# Fitting a minibinder to tropinone reductase

The target is tropinone reductase, an enzyme of flowering plants, and the sequence used here may represent only part of the protein.

Target sequence: MLSTGAINQLTKNLACEWAKDNIRSNAVAPWYIKTSMVEQVLSNKDYLQEVYDRTPLGRLGEPSEVSSLVGFLCLPASSYITGQIICVDGGMSVNGFYPHHD

The site combines an exposed strand, Ile23 to Pro30, with helical surfaces on either side. One carries Ile7, Leu10, Leu14 and Trp18, and the other Val70, Leu73 and Cys74.

The 65-residue binder starts as: GESVDVELRESELEAVRLPSGRPLPIFFYRGPGNRAVLVLVVPEPDEPLRIERLSPTRFRIEVLQ

Its third strand pairs with the target's strand through backbone hydrogen bonds. All structures and effects described here come from computer prediction, with no binding experiments behind them. Each candidate mutates the reference, the best binder so far, and is compared with it.

## 1. What does Leu40Ile + Asp46Val do?

Leu40, on the pairing strand, rests against the target's Ile7 and Ala27, while the loop residue Asp46 grazes Ile7. Predicted affinity is about the same, and the reference stays. Ile40 keeps the backbone bonds but loses Ala27, and Val46 settles against Ile7, so the changes may offset each other.

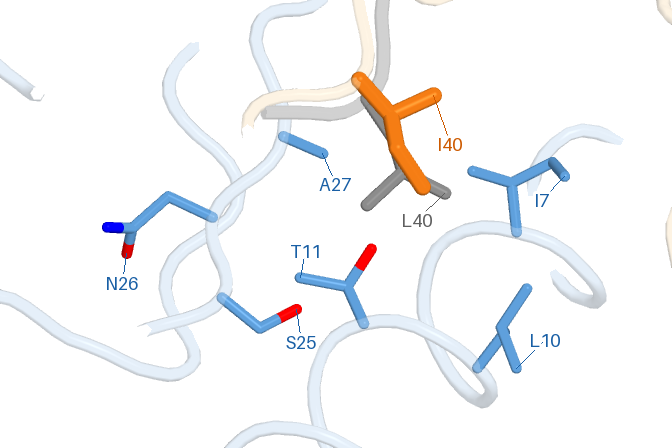
Leu40Ile near the target's Ile7 and Ala27, with the old side chain gray, the new one orange and target residues blue. Each close-up shows one of several predicted models, with close polar atoms joined by dashes; the description keeps to bonds found in a majority of the models.

## 2. How does Tyr29Ile + Arg53Asp fare?

Tyr29, on the second strand, lies against the target's Cys74. Arg53, on the fourth, touches the target's Trp18 and forms a salt bridge with Asp21. Predicted affinity is lower, and both mutations are dropped. The complex cannot be modelled with confidence. Losing the ring or placing an acid near Asp21 could be responsible.

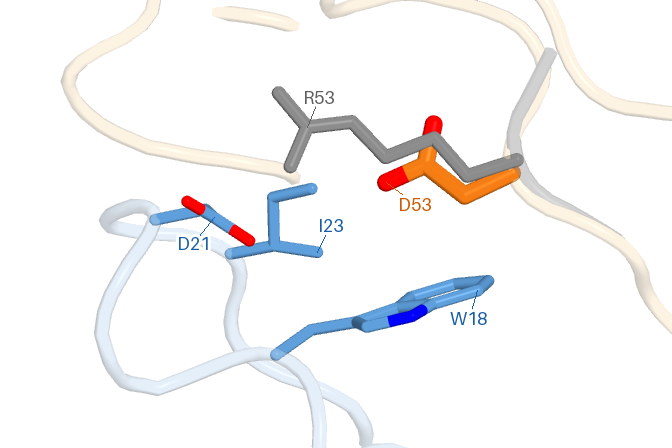
Arg53Asp, overlaid on the earlier design's pose, with the target's Trp18, Asp21 and Ile23.

## 3. What follows from Glu47Arg?

Glu47 sits in a loop and only brushes the target's Ile7. The charge reversal leaves predicted affinity essentially unchanged and is not kept. Arg47 remains just as peripheral, probably explaining the indifference, although the binder's Phe27 now meets the target's Val70.

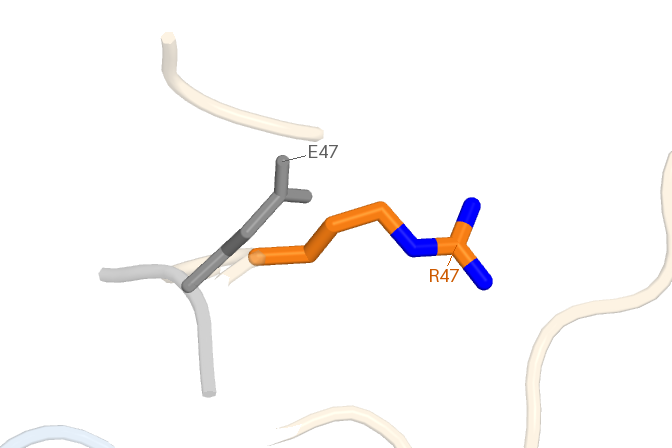
Glu47Arg, with no target residue close enough to draw.

## 4. What happens with Arg35Glu + Asp46Val?

Arg35, early in the pairing strand, skims the target's Asn22 and Ser79, and Asp46 skims Ile7. With predicted affinity level, the reference stands. Glu35 leans on the target's Asn22 and makes a salt bridge with Arg24, while Val46 has no lasting contact. An exposed charge pair may gain little over contact with water.

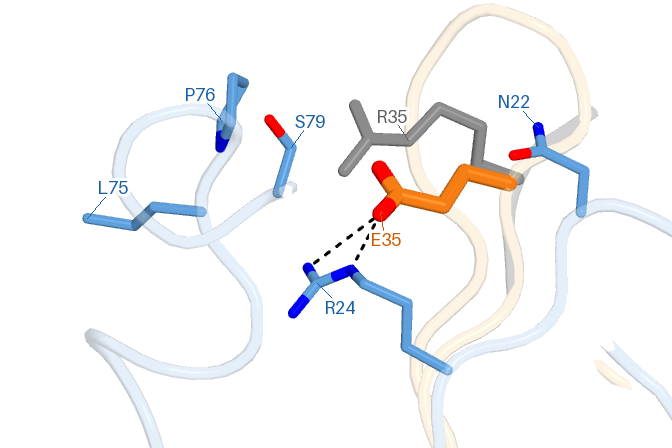
Arg35Glu beside the target's Asn22, Arg24 and Ser79.

## 5. Does Asp46Gln + Phe59Tyr make a difference?

Asp46 lies at the fringe of the target's Ile7, and Phe59, on the fifth strand, rests on Trp18. Predicted affinity hardly moves, so neither mutation is adopted. Gln46 reaches Ile7 and Tyr59 still meets Trp18, suggesting that either ring serves there.

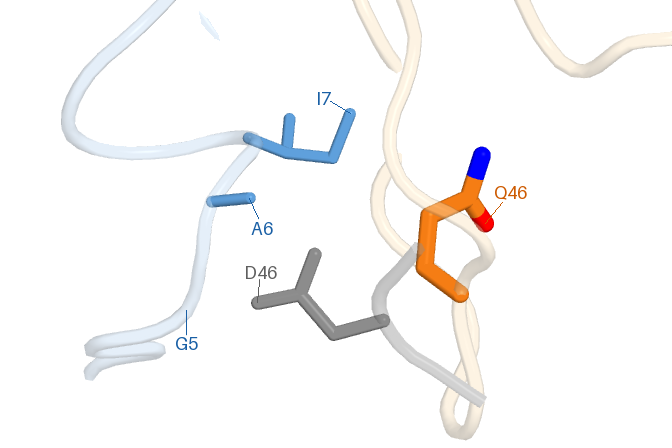
Asp46Gln near the target's Gly5, Ala6 and Ile7.

## 6. What is the effect of Val42Arg?

Just past the pairing strand, Val42 touches the target's Ile7 and Ala29, and its backbone bonds to Val28. Predicted affinity is similar, leaving the reference in place. Arg42 preserves these contacts, its hydrocarbon stem presumably standing in for valine.

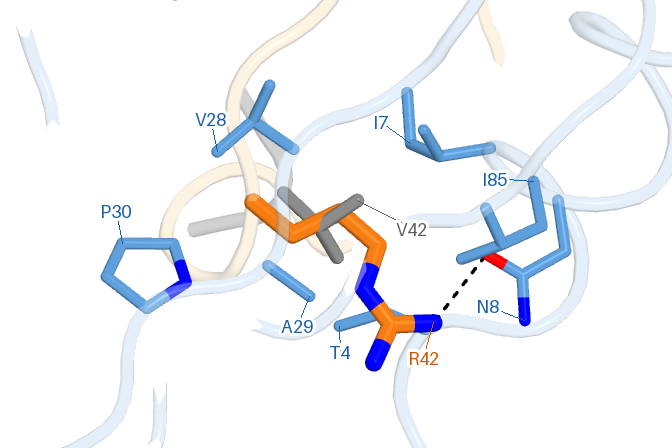
Val42Arg among the target's Ile7, Asn8, Val28 and Ala29.

## 7. What comes of Ala36Ile?

Ala36, on the pairing strand, touches the target's Ile23 and makes backbone bonds with Asn22 and Arg24. Predicted affinity is much higher, and this candidate becomes the reference. Ile36 has the same partners, so new contacts do not explain the gain. Its branched side chain may fit Ile23 more snugly, and isoleucine's preference for strands may steady the pairing.

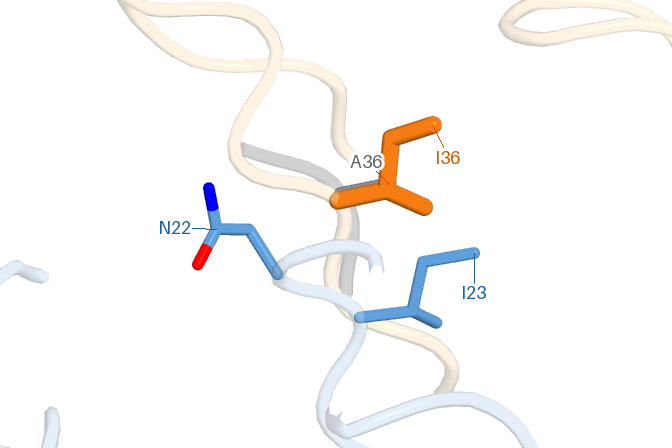
Ala36Ile beside the target's Asn22 and Ile23.

## 8. How does Leu40Phe + Val42Lys compare?

In this reference, Leu40 contacts the target's Ile7, and Val42 contacts Leu2, Ile7 and Ala29. The pair gives higher predicted affinity and is carried forward. Phe40 spans the target's Ile7, Leu10, Thr11 and Ala27. Lys42 gives up Leu2 but hydrogen-bonds to Asn8, and the binder's Asp46 gains contacts with Gly5 and Ala6. Fuller packing between helix and strand plausibly helps, as may the polar bond, but their shares cannot be separated.

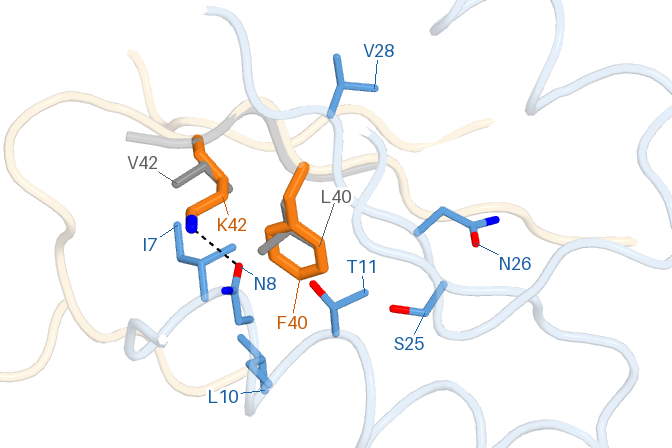
Leu40Phe + Val42Lys with the target's Ile7, Asn8, Leu10 and Thr11.

## 9. What does Tyr29Arg change?

Tyr29 sets its ring against the target's Cys74. Predicted affinity is lower with arginine, so tyrosine stays. Arg29 still reaches Cys74, but a flexible, charged chain probably covers this nonpolar spot less well than a flat ring.

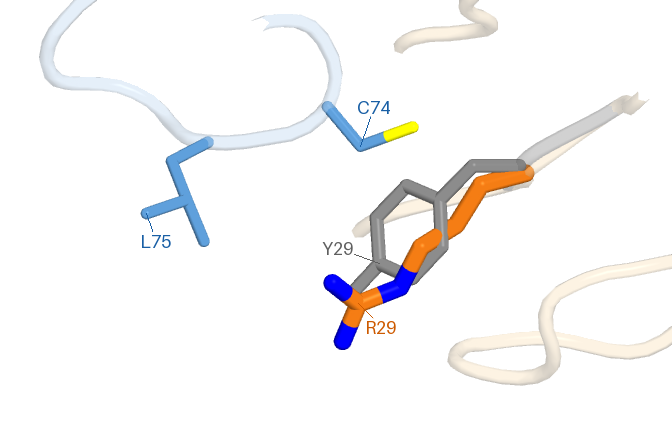
Tyr29Arg next to the target's Cys74 and Leu75.

## 10. Where does Glu14Gln + Pro43Gln lead?

Both sit in binder loops: Glu14 has no persistent target contact, and Pro43 grazes the target's Ile7. Predicted affinity is higher, making this the new reference. Neither glutamine touches the target steadily, and the binder's Asp46 loses its packing against Ala6. The contacts do not explain the gain, which might reflect altered charge or loop shape.

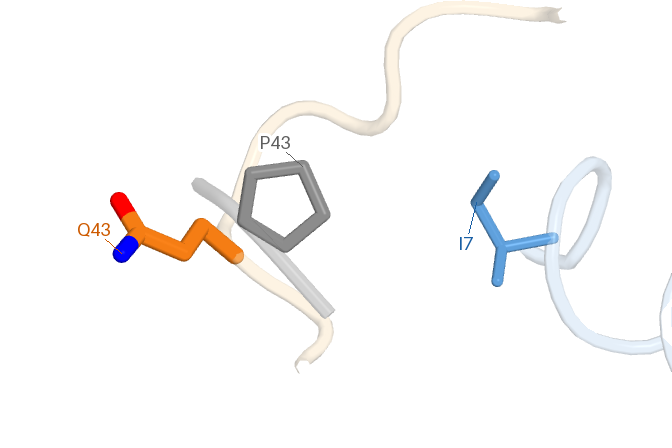
Pro43Gln near the target's Ile7.

## 11. What results from Ile36Phe + Asp46Tyr?

Ile36 nestles against the target's Ile23, while Asp46 now touches Ile7 and hydrogen-bonds to its backbone. The candidate is set aside, its predicted affinity lower. Phe36 retains its partners, but Tyr46 has no stable contact. The binder's Leu49 also loses Ile7, and Ile51 loses the target's Leu14. Either ring could be disturbing the fit along that helix.

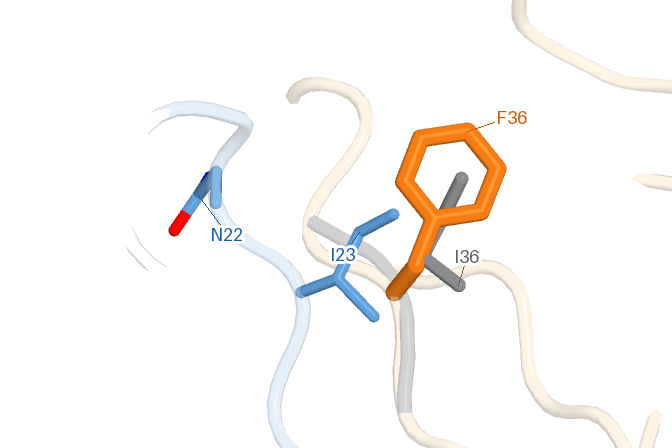
Ile36Phe beside the target's Asn22 and Ile23.

## 12. How does Val37Ala + Glu44Gln turn out?

Val37, on the pairing strand, meets the target's Arg24 and Cys74, and the loop residue Glu44 brushes Met1. Predicted affinity holds steady, and the reference is retained. Ala37 keeps only Cys74, Gln44 stays marginal, and the binder's Leu38 picks up Trp18. Valine's extra bulk seems dispensable in this combination.

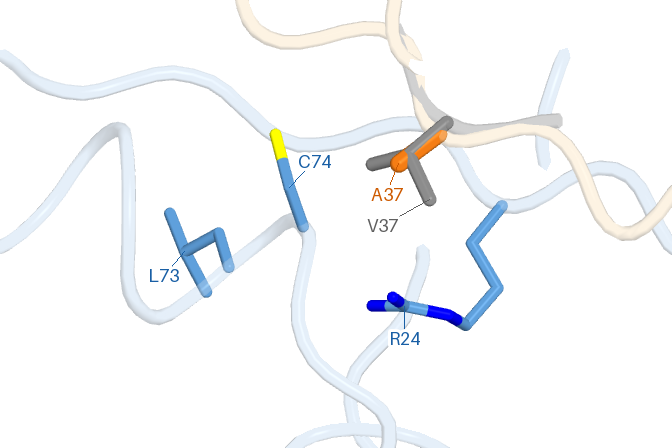
Val37Ala with the target's Arg24, Leu73 and Cys74.

## 13. What does Phe27Ile + Arg53Leu bring?

Phe27, on the second strand, skims the target's Val70. Arg53 lies against Trp18, Asp21 and Ile23, with a salt bridge to Asp21. Predicted affinity is comparable, and neither mutation is kept. Ile27 still skims Val70, and Leu53 keeps the packing without the bridge, suggesting that nonpolar contact can suffice. Elsewhere, the binder's Leu38 gains Trp18 and Val41 loses Pro30.

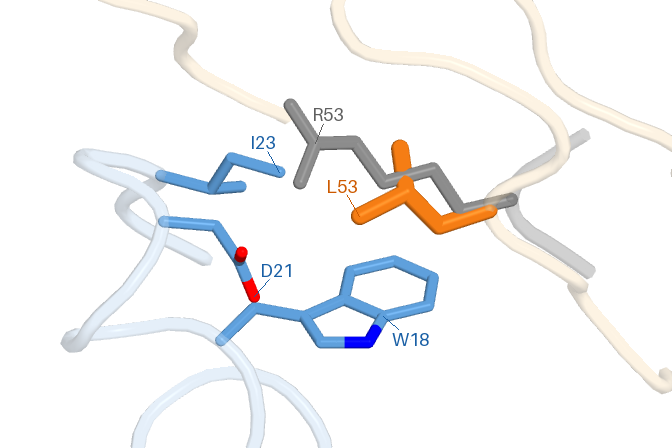
Arg53Leu against the target's Trp18, Asp21 and Ile23.

## 14. What is the outcome of Tyr29Phe?

This removes the hydroxyl from the ring lying on the target's Cys74. There is no clear shift in predicted affinity, so the reference remains. Phe29 keeps the contact, and the binder's Lys42 adds a hydrogen bond to the target's Thr4 backbone. Given the arginine result, the ring appears to matter more than the hydroxyl.

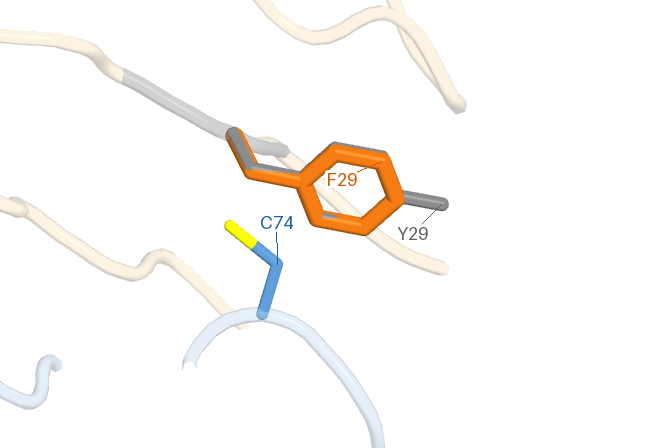
Tyr29Phe against the target's Cys74.

## 15. What happens with Ile36Ala + Phe40Leu?

These mutations restore starting residues where Ile36 meets the target's Ile23 and Phe40 meets Ile7, Leu10, Thr11 and Ala27. Predicted affinity is lower, and both reversions are discarded. The backbone bonds survive and the binder's Leu38 gains Ser25, but Leu40 misses Leu10 and Thr11. Thinner packing at either or both positions is the likely cost.

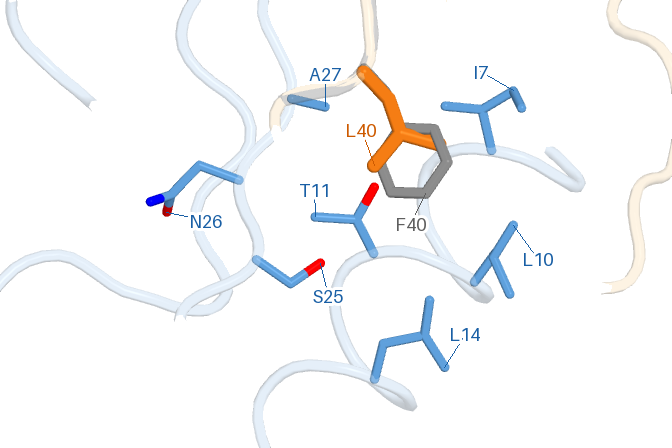
Phe40Leu with the target's Ile7, Leu10, Thr11 and Ala27.

## 16. How does Tyr29Pro + Ile51Leu perform?

Tyr29 covers the target's Cys74, and Ile51, on the fourth strand, touches Leu10, Leu14 and Trp18. Predicted affinity is far lower, so the reference stands. Pro29 scarcely reaches Cys74, Leu51 loses Leu10, and Ile36 loses its backbone bond to the target's Asn22, though the binder's Leu38 gains Trp18, Ile23 and Ser25. Proline lacks an amide hydrogen and may distort the binder's sheet, but Leu51 could contribute too.

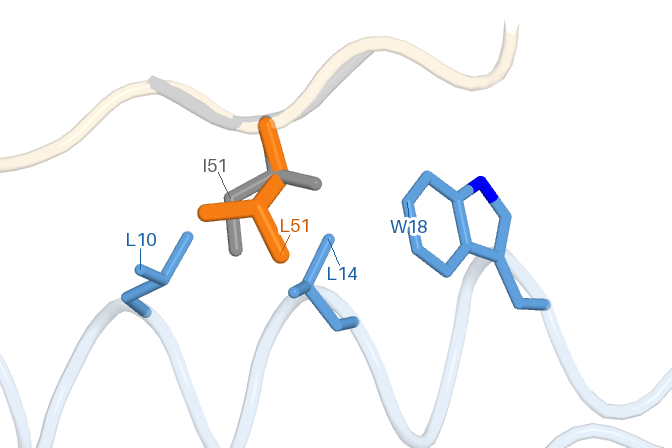
Ile51Leu facing the target's Leu10, Leu14 and Trp18.

## 17. Does Asp46Ser alter the picture?

Asp46 touches the target's Ile7 and hydrogen-bonds to its backbone. Predicted affinity is much the same, and aspartate stays. Ser46 only grazes Ile7, and the binder's Leu49 loses that residue too, so these peripheral contacts seem to contribute little.

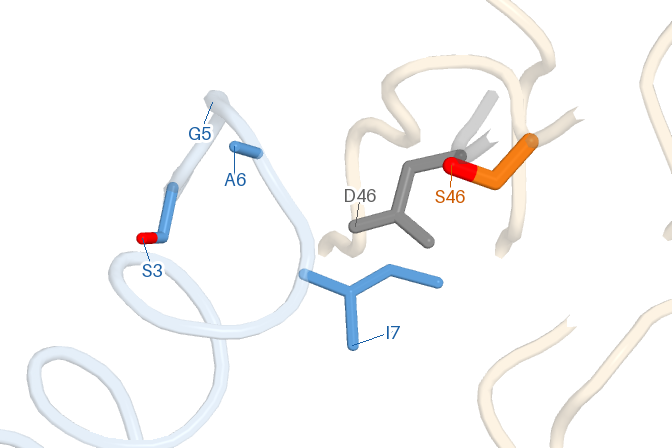
Asp46Ser near the target's Gly5, Ala6 and Ile7.

## 18. What comes of Leu13Val + Leu49Tyr?

Leu13, in a loop, brushes the target's Val70 and Cys74, while Leu49, on the fourth strand, rests on Ile7. The pair is not adopted, as predicted affinity barely differs. Val13 brushes only Cys74, and Tyr49 maintains the Ile7 contact. Both positions appear to allow some variation in size.

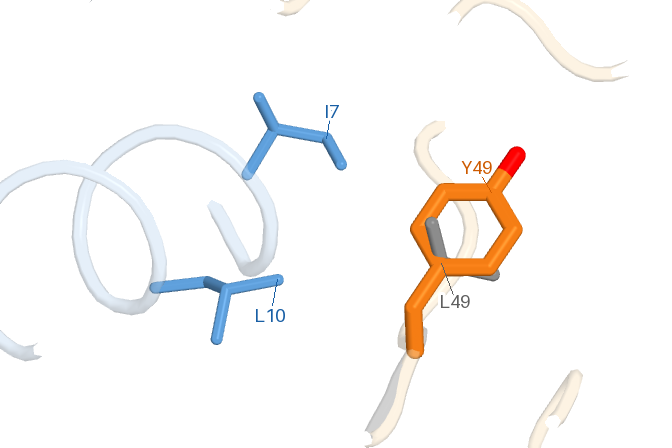
Leu49Tyr beside the target's Ile7 and Leu10.

## 19. What does Leu38Tyr do?

Leu38 lies midway along the pairing strand, its backbone bonded to the target's Arg24 and Asn26. Predicted affinity is much lower, and leucine is retained. Tyr38 keeps those bonds and adds contacts with the target's Leu14, Trp18, Ile23 and Ser25, while the binder's Lys42 loses its packing on Asn8. The ring may crowd the interface or bury its hydroxyl without a partner.

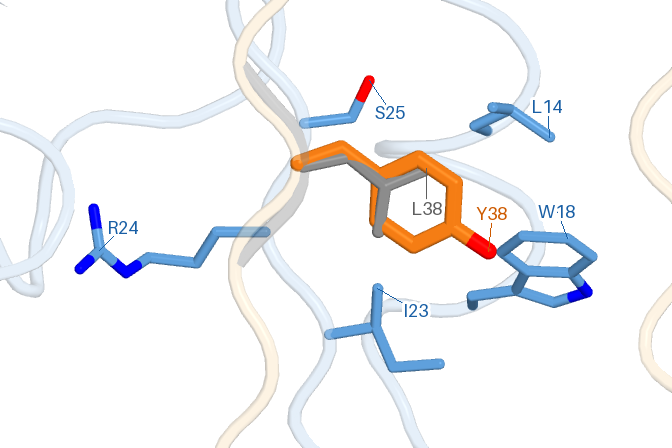
Leu38Tyr among the target's Leu14, Trp18, Ile23 and Ser25.

## What does this target want from a binder?

The best design is candidate 10, carrying Glu14Gln + Ala36Ile + Leu40Phe + Val42Lys + Pro43Gln. Its interface is modelled with confidence, and its predicted affinity is much higher than at the start.

Final sequence: GESVDVELRESELQAVRLPSGRPLPIFFYRGPGNRIVLVFVKQEPDEPLRIERLSPTRFRIEVLQ

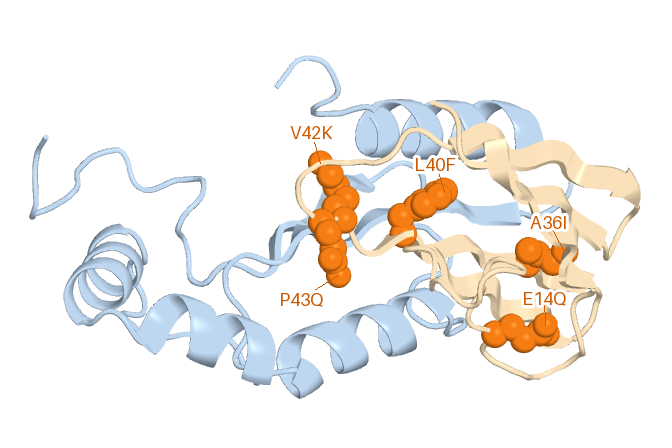
The final complex, with the target pale blue, the binder pale orange and side chains that differ from the start as orange spheres.

The predictions favor a binder strand, running from position 36 to 42, that pairs with the target's backbone from Asn22 to Val28 and presents well-fitted nonpolar side chains. Isoleucine at 36, against the target's Ile23, gives the clearest single gain. Phenylalanine at 40 and lysine at 42 help as a pair, reaching the helix from Ile7 to Thr11. Glutamines at 14 and 43 also help together, for reasons the contacts leave open.

Beside that strand, the models prefer an aromatic ring at 29 over the target's Cys74. The binder's Val39 meets Val70 and Leu73, though it is never varied, and Ile51, Arg53 and Phe59 gather around the target's Trp18. Position 53 appears to accept leucine as well, while loop positions 46 and 47 tolerate several changes.

The predictions argue against tyrosine in place of Leu38, despite its added contacts, and against arginine at 29. Proline or isoleucine at 29, aspartate at 53, leucine at 51, phenylalanine at 36 and tyrosine at 46 also call for caution, though each is tested only alongside another mutation.